# Reading a minibinder's interface with a phage terminase small subunit

The target is a phage terminase small subunit from Burkholderia, possibly just one domain of it.

Target sequence: MMRAKLATDQRRLKETQSVERKVEIKREILPDYVPYISEVLERDAGGQDDVVTTIMLWRLDAGDMGGAMDIARYAIRHGLAMPVHFDRTLPATVAEGFADAADVPSVLLDEVIVLTAPFDMVDQIRAKLFKSYGLALAALAPEAALAALRRAFELNDKIGVKRDIARLEALLSGKEPATGPDGGGSDA

The starting design is a three-helix minibinder of 63 residues: MTVAFLERFREFFLSLINDEAEFELELIERALDRAEEEGDPELTIEDIQYYKSRFRDLINRFH

Predicted complex (target, then binder):
């Protein structure tokens, strides 16, 4: 039943030319899958399922980060694979999907890092994940942000984080407490 | 060819309609093939392989 619906929805998306229109269609059709996805996650049976993995990606594309994460936890826990035409593993797909998404909360990016840590993937993907995490943390936890951005740079020195690192280093130098060697600092 | 250009090209690629994206995929794949065969001062072989895989993935997901 759901595979036939998936095929129909995939055909509709393929026939649509504009990516923006495809995102609108994904937002329109995703509610139709909620009862099925909820049942699959509740049963926790771990069967290989192209509907589950495809809906994970459509939730990301539609901006439903929490709904995508619910599926990602299940899929990684059960060692699910992406559909056969994908070149990438499921953990790499999850890492890059969340890293590329706009405005992902740092708590979700942290969880993606933890979930995908045991799995191999190309440095370019893992670097993107640490970059997105570091940028999401920059205002909240500058020291942790700097560590994440440095890790991204270690993985890929072309990832484009040098200015962000320099900004955080300057910020954190200006925040250092006054201590003994400056000779004029306040006592604490 | 720079990583910054390839990332900007990715954003451009997502702005295209299906027919335009199919055409542009062919062009960028040929450019990446040349970089692989002749060498590139900026891109490693691993970078080139990553971007070939990336643009193919984007066409499959979005076009």
């Amino acid at each position: 039943m759901m595979r036939a619906k998936l095929a129909t929805d995939q055909r509709r998306l393929k026939e649509t030319q504009s990516v923006e229109r495809k995102v609108e269609i994904k937002r329109e059709i995703l509610p139709d899958y909620v009862p099925y996805i909820s049942e699959v996650l509740e049963r926790d049976a771990g069967g290989q399922d192209d509907v589950v993995t495809t809906i994970m990606l459509w939730r990301l594309d539609a901006g439903d980060m929490g709904g995508a994460m619910d599926i990602a936890r299940y899929a990684i826990r059960h060692g699910l694979a992406m559909p056969v035409h994908f070149d990438r593993t499921l953990p790499a797909t999850v890492a890059e999907g969340f890293a590329d998404a706009a405005d992902v909360p740092s708590v979700l990016l942290d969880e993606v890092i933890v979930l995908t840590a045991p799995f191999d993937m190309v440095d370019q993907i893992r670097a993107k994940l640490f970059k997105s995490y570091g940028l999401a943390l920059a205002a909240l936890a500058p020291e942790a942000a700097l560590a994440a951005l440095r890790r991204a740079f270690e993985l890929n020195d072309k990832i484009g984080v040098k200015r962000d690192i320099a900004r955080l280093e300057a910020l954190l130098s200006g925040k250092e407490p006054a201590t003994g060697p400056d000779g004029g600092g306040s006592d604490a | 060819m720079t990583v910054a250009f390839l990332e900007r090209f990715r954003e451009f690629f997502l702005s295209l309609i299906n027919d335009e994206a199919e055409f542009e995929l062919e062009l960028i794949e040929r450019a990446l093939d040349r970089a692989e065969e002749e060498g590139d001062p900026e891109l490693t072989i691993e970078d080139i392989q990553y971007y070939k895989s990336r643009f193919r993935d984007l066409i499959n997901r979005f076009h």

The target site spans helices and loops. It includes the stretch from Lys14 to Lys26, a patch at Leu57 and Asp61, a charged cluster of Arg88, Glu96, Asp100 and Lys128, and Gln124, Ile125 and Lys158.

All structures and binding outcomes here come from computation, not experiment. Each design alters the current lead, initially the starting design, and is compared with it. Changes are always in the binder, and its partners are marked as target residues.

## Design 1

Problem: Leu14 grazes target Val19. Asn18 hydrogen-bonds to target Lys14, Thr16, Gln17 and Lys22. Asp57 pairs with target Arg88, while Arg61 rests on target Leu57 and pairs with target Asp61. What does Leu14Val/Asn18Ser/Asp57Glu/Arg61Tyr do?

Solution: Predicted binding is far weaker, with no reliable placement on the target. Serine may be too short for Asn18's network, and tyrosine cannot form Arg61's salt bridge.

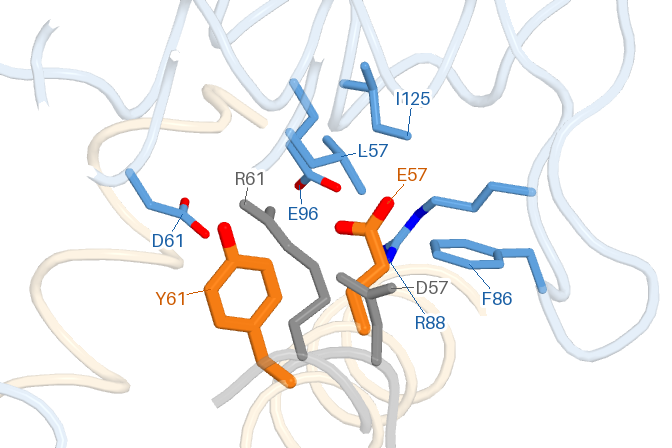
Arg61Tyr/Asp57Glu, overlaid on the earlier pose near target Leu57, Asp61 and Arg88, with old side chains gray, new ones orange and target residues blue. These views use one predicted model apiece and draw its polar contacts as dashes; the text counts only contacts that most of the models share.

## Design 2

Problem: Asp47 hydrogen-bonds to target Gln124 and pairs with target Lys158. Arg54 forms salt bridges with target Glu96 and Asp100, close to the positive target residues Arg88 and Lys128. How does Asp47Asn/Arg54Met fare?

Solution: It comes out far behind in the prediction, and its position is uncertain. Both replacements are neutral, so lost charge pairing is a likely cause.

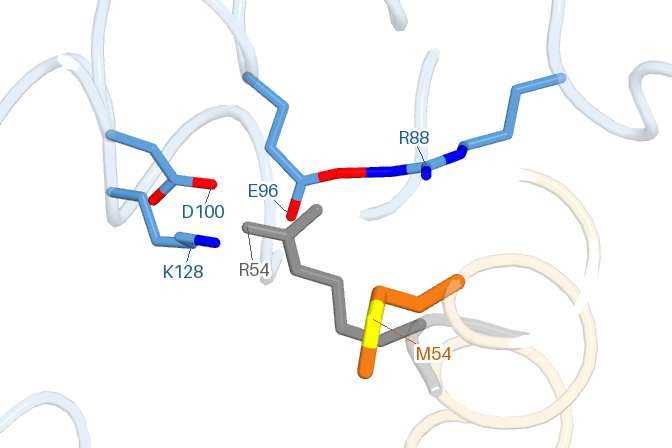
Arg54Met with target Arg88, Glu96, Asp100 and Lys128.

## Design 3

Problem: Arg61 contacts target Leu57 and Asp61, and Phe62 lies against target Val19 and Asp61. What follows from Arg61Met/Phe62Tyr?

Solution: Affinity is expected to fall sharply, and no dependable pose emerges. Methionine could keep the hydrophobic contact but not the salt bridge, while tyrosine's hydroxyl may sit poorly here.

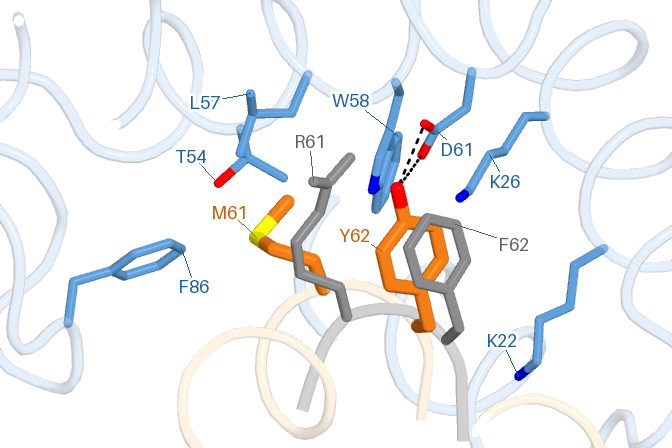
Arg61Met/Phe62Tyr with target Lys22, Leu57 and Asp61.

## Design 4

Problem: Loop residue Ile17 leans on target Gln17, and terminal His63 brushes target Lys14, Gln17, Val19 and Lys22. What is the effect of Ile17Gly/His63Trp?

Solution: The pair is predicted to be very harmful, leaving the binding mode unclear. Glycine may loosen the loop before Asn18, or tryptophan may crowd the target.

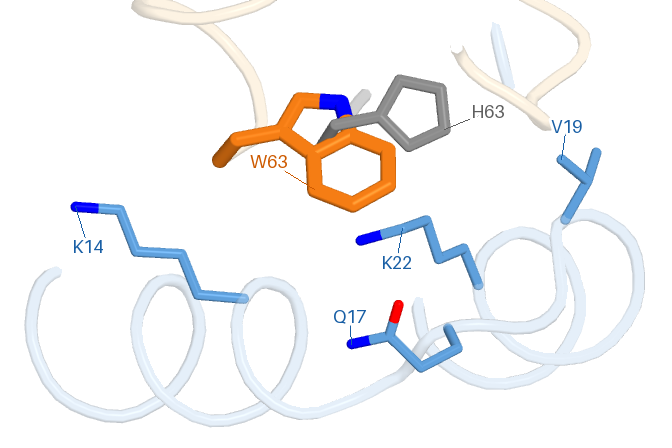
His63Trp with target Lys14, Gln17, Val19 and Lys22.

## Design 5

Problem: Glu24, in helix 2, has no lasting target contact. Loop residue Glu42 hydrogen-bonds through its backbone to target Lys158. What does Glu24Ala/Glu42Asp do?

Solution: Predicted binding is stronger, and this becomes the current lead. Ala24 makes no steady contact either, and Asp42 keeps the backbone bond, so contacts do not explain the gain. Alanine may steady the helix, or aspartate the loop.

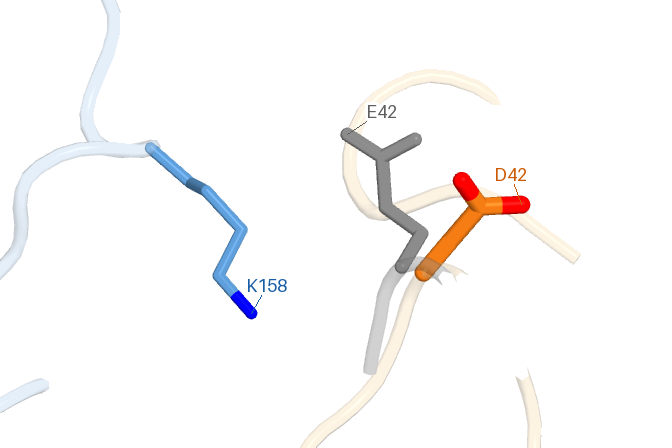
Glu42Asp with target Lys158.

## Design 6

Problem: Tyr50 hydrogen-bonds to target Glu96 and Lys128 and packs against target Glu96, Gln124 and Ile125. Asp42 bonds to target Lys158, while Leu14 and Glu46 skim target Val19 and Gln124, respectively. How does Leu14Val/Asp42Glu/Glu46Gln/Tyr50Glu compare?

Solution: The set is predicted to diminish binding greatly, with no trustworthy pose. Position 50 is a plausible culprit, since glutamate gives up the ring and brings negative charge toward target Glu96.

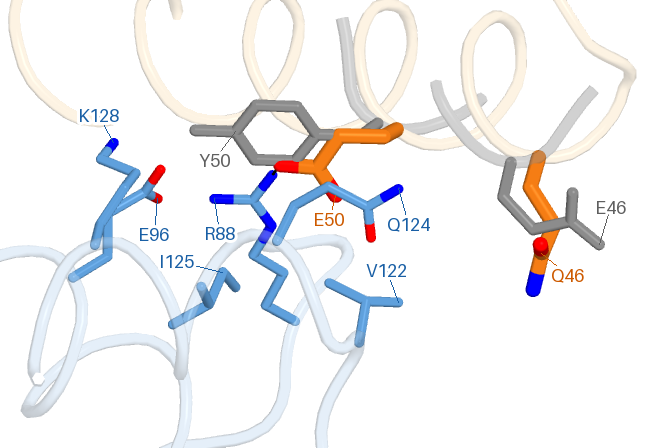
Tyr50Glu/Glu46Gln with target Glu96, Gln124, Ile125 and Lys128.

## Design 7

Problem: Asn18 bonds along target Lys14 to Lys22, and Asp19's backbone bonds to target Gln17. Arg54 bridges target Glu96 and Asp100. Phe62 contacts target Val19, Asp61 and, through its backbone, Lys22. What about Asn18Ser/Asp19Ser/Arg54Lys/Phe62Val?

Solution: Predicted binding is much weaker, and the binder finds no clear position. Lysine keeps the charge but lacks arginine's broad, forked tip, which may matter for holding two acids. The three shortened side chains could equally be responsible.

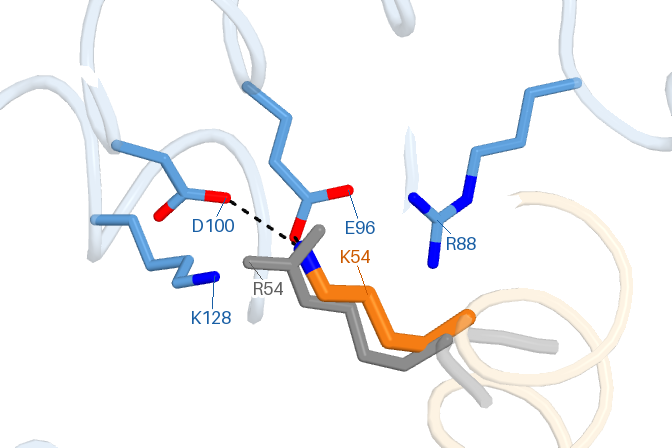
Arg54Lys with target Arg88, Glu96, Asp100 and Lys128.

## Design 8

Problem: Ile17 and Asp19 both contact target Gln17, Glu46 grazes target Gln124, and Arg61 meets target Leu57 and Asp61. What comes of Ile17Met/Asp19Glu/Glu46Tyr/Arg61Pro?

Solution: The changes are expected to reduce affinity severely, and the complex is poorly defined. Proline cannot make Arg61's salt bridge and may also distort the end of helix 3.

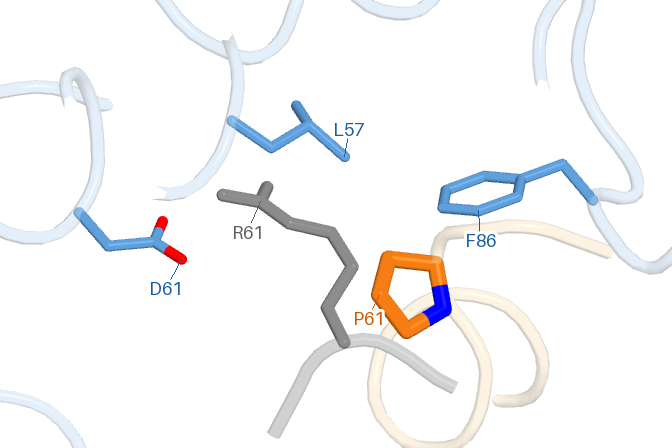
Arg61Pro, overlaid on the earlier pose near target Leu57, Asp61 and Phe86.

## Design 9

Problem: Val3 and Asp47 both meet target Lys158, and Asp47 also bonds to target Gln124. Tyr50 sits among target Glu96, Gln124, Ile125 and Lys128, and Phe62 contacts target Val19, Lys22 and Asp61. How does Val3Ile/Asp47Thr/Tyr50Ile/Phe62Tyr fare?

Solution: It lands far behind in the prediction, without a credible pose. Threonine lacks Asp47's charge and isoleucine lacks Tyr50's ring and hydroxyl, probably undoing neighbouring anchors together.

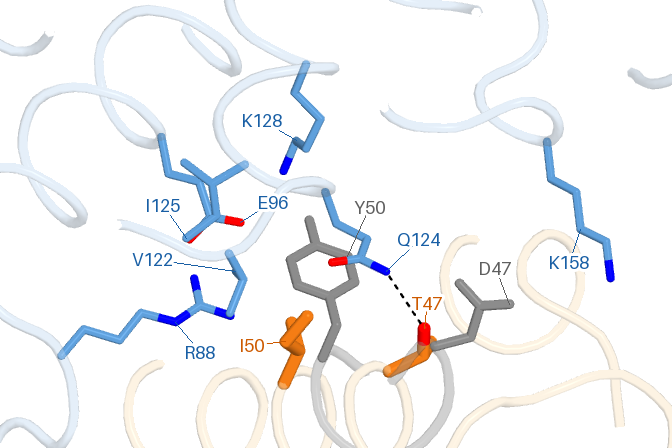
Tyr50Ile/Asp47Thr with target Glu96, Gln124, Ile125, Lys128 and Lys158.

## Design 10

Problem: Asn18 hydrogen-bonds to the backbone of target Lys14 and Thr16, and also to target Gln17 and Lys22. Thr44 only brushes target Lys158. What does Asn18Ala/Thr44Gly do?

Solution: Predicted binding drops steeply. Ala18 merely rests on target Lys14, and Gly44 still brushes target Lys158. Glu46 gains a backbone bond to target Gln124, but Asp19 loses its bond to target Gln17 and Phe62 leaves target Val19. This suggests that Asn18's amide holds the surrounding contacts in register, though glycine could contribute to the loss.

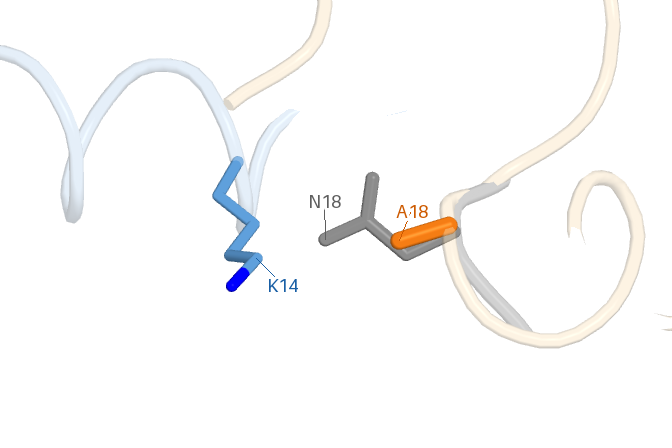
Asn18Ala near target Lys14, with the old binder overlaid on the new pose.

## Design 11

Problem: Ile17 leans on target Gln17, while Glu11, Phe23 and Leu25 make no persistent target contact. What is the effect of Glu11Asp/Ile17Asp/Phe23Tyr/Leu25Phe?

Solution: The set is predicted to boost binding and is carried forward in the current lead. Asp17 still packs against target Gln17, and the other three remain without steady contacts, so the interface offers no clear explanation. Aspartate may stabilize the start of helix 2, but no single change can take the credit.

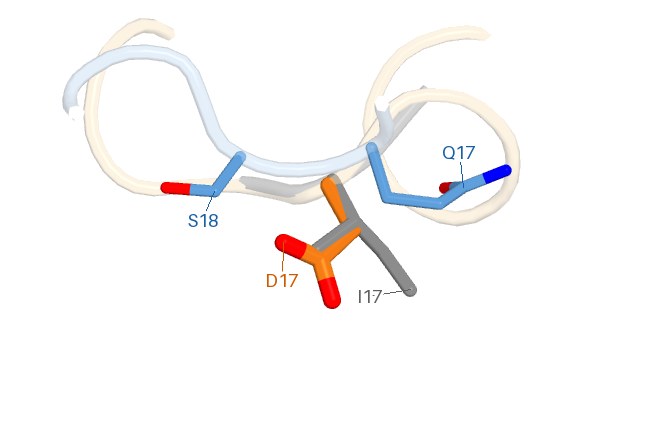
Ile17Asp with target Gln17 and Ser18.

## Design 12

Problem: Asp47 engages target Gln124 and Lys158, and Phe62 rests on target Val19. How does Asp47Met/Phe62Ile compare?

Solution: Expected affinity is far lower, with no reliable docking position. Methionine is a poor partner for these polar groups, and branched isoleucine may not reproduce the flat ring's fit.

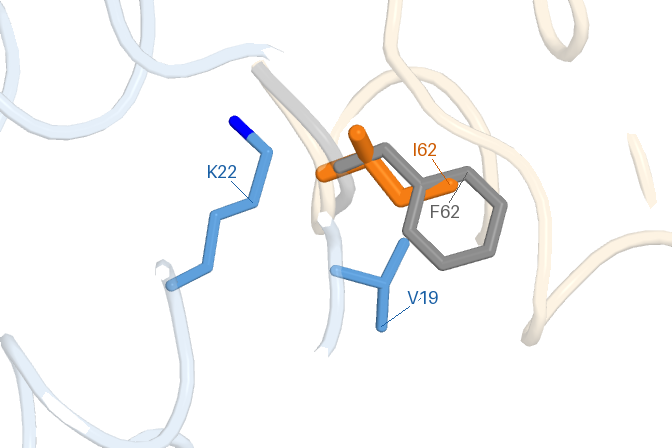
Phe62Ile with target Val19 and Lys22.

## Design 13

Problem: Leu14 grazes target Val19, and Phe62 packs against it. Asn18 bonds along target Lys14 to Lys22, while Asp47 holds target Gln124 and Lys158. What follows from Leu14Tyr/Asn18Ala/Asp47Asn/Phe62Leu?

Solution: Predicted binding is much weaker. Tyr14 and Ala18 only skim the target, and Leu62 trades its packing for a backbone bond to target Lys22. Asn47 bonds to target Gln124 and Asn156 but forms no salt bridge. Asp19 and Asp42 lose their backbone bonds.

Arg10 gains a salt bridge to target Asp100, although Glu7 nears that same acid and Arg10 nears target Lys128. The new contacts apparently cannot replace the lost anchors.

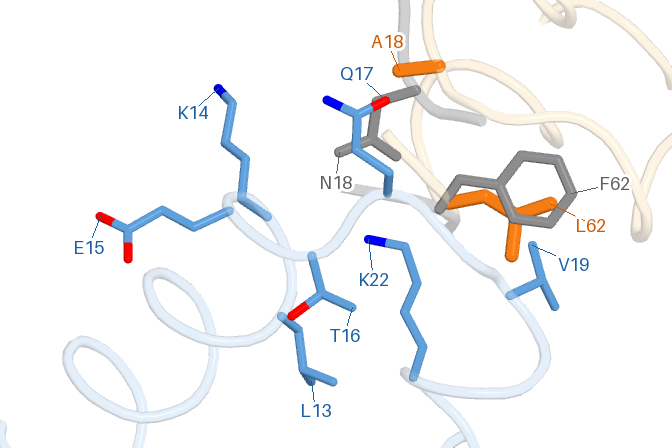
Asn18Ala/Phe62Leu with target Lys14, Thr16, Gln17, Val19 and Lys22.

## Design 14

Problem: Leu43 lightly touches target Lys158, while Asp47 pairs with it and bonds to target Gln124. What does Leu43Tyr/Asp47Leu do?

Solution: The pair is predicted to be strongly harmful, and placement is uncertain. Leucine resembles aspartate in shape but offers neither charge nor side-chain hydrogen bonds, which probably matters here. Tyrosine's bulk may add to the cost.

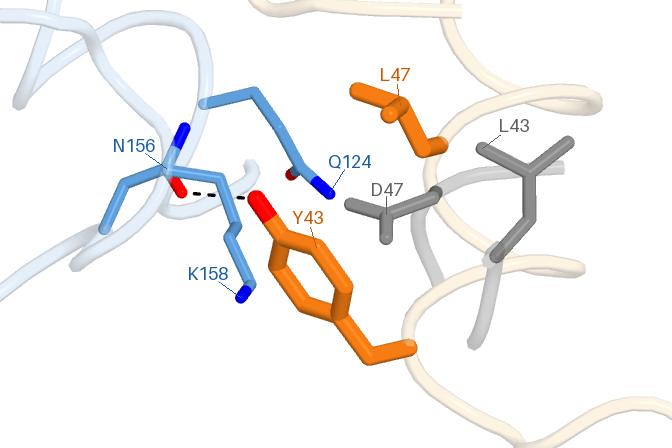
Asp47Leu/Leu43Tyr with target Gln124, Asn156 and Lys158.

## Design 15

Problem: Leu16 brushes target Gln17 and Val19, and Glu46 brushes target Gln124. Asp47 holds target Gln124 and Lys158. Arg54 pairs with target Glu96 and Asp100, near target Arg88 and Lys128. How does Leu16Gln/Glu46Gln/Asp47Thr/Arg54Asp fare?

Solution: It trails far behind in the prediction. Both glutamines make only slight contact, and Thr47 keeps just the bond to target Gln124. Asp54 pairs with target Arg88 but sits near the like charge of target Glu96.

Arg10 picks up target Asp100 and Tyr50's backbone bonds to target Arg88, while Asp42 and Phe62 lose their contacts. The reversed charge finds a partner, but seemingly a less valuable one than arginine's two acids.

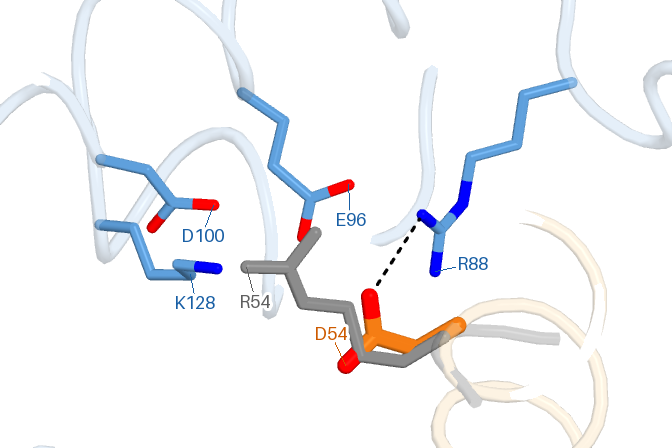
Arg54Asp with target Arg88, Glu96, Asp100 and Lys128.

## Design 16

Problem: Leu43 and Thr44 skim target Lys158. Ser53 hydrogen-bonds to target Arg88 through both side chain and backbone, and Arg61 contacts target Leu57 and Asp61. What comes of Leu43Met/Thr44Ser/Ser53Leu/Arg61Gln?

Solution: The set is expected to reduce affinity greatly, and no convincing pose results. Leucine removes Ser53's hydroxyl and adds bulk, while neutral glutamine cannot form a salt bridge. Either could explain the loss.

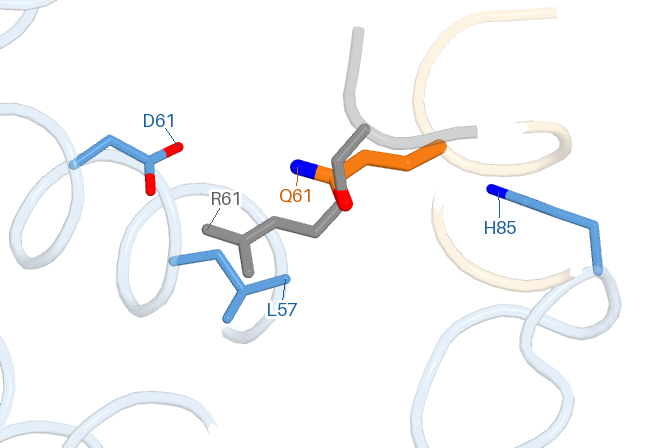
Arg61Gln, overlaid on the earlier pose near target Leu57, Asp61 and His85.

## Design 17

Problem: Leu43 grazes target Lys158, and Asp47 engages target Gln124 and Lys158. What is the effect of Leu43Phe/Asp47Ser?

Solution: Predicted binding is weaker, so the current lead stays. Phe43 has no steady contact, and Ser47 only grazes target Gln124. Asp42 takes over the salt bridge to target Lys158, Tyr50 reaches target Val122, and Arg61's backbone bonds to target Lys26. However, Asn18 and Asp19 lose some bonding to target Gln17, and Asn18 lets go of target Lys22. The substitute salt bridge may soften the loss.

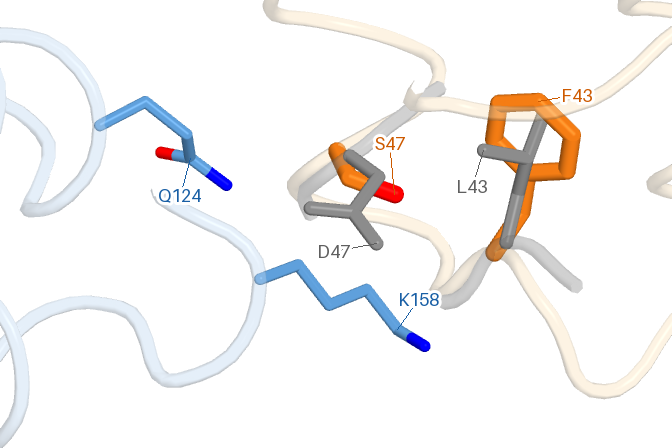
Asp47Ser/Leu43Phe with target Gln124 and Lys158.

## The best design

Design 11 is best overall, with a confidently modelled interface and stronger predicted binding than the start. It carries Glu24Ala/Glu42Asp from Design 5 plus Glu11Asp/Ile17Asp/Phe23Tyr/Leu25Phe.

Final sequence: MTVAFLERFRDFFLSLDNDEAEYAFELIERALDRAEEEGDPDLTIEDIQYYKSRFRDLINRFH

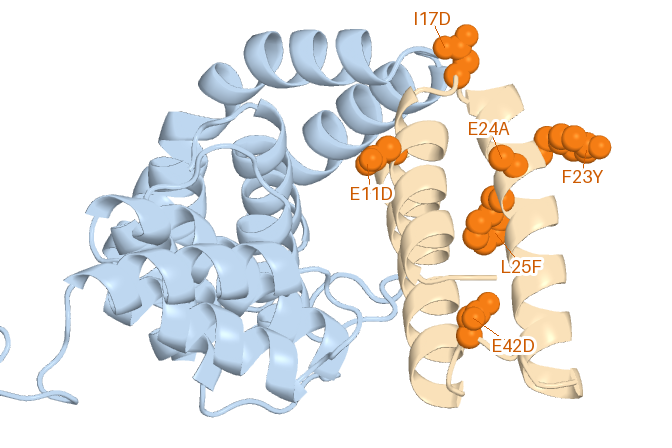
The final complex, with the target pale blue, the binder pale orange and side chains that differ from the start as orange spheres.

## What this target wants

Every design combines changes, so individual preferences are inferences. The predictions favor a hydrogen-bonding amide at binder Asn18, facing target Lys14, Thr16, Gln17 and Lys22. On helix 3 they favor an acid, Asp47, for target Gln124 and Lys158, and a hydroxyl-bearing ring, Tyr50, among target Glu96, Gln124, Ile125 and Lys128.

They also favor arginine at binder position 54 for target Glu96 and Asp100, and at 61 for target Leu57 and Asp61. With less evidence, small polar Ser53 suits target Arg88. Phe62 supplies a nonpolar ring for target Val19.

The predictions argue against neutralizing or reversing these charges, shortening Asn18 or replacing the two rings, and even conservative swaps at these positions appear only in designs that fall behind. The predicted gains come with changes outside the interface or at its edges, such as Asp17 and Asp42, that leave these anchors intact.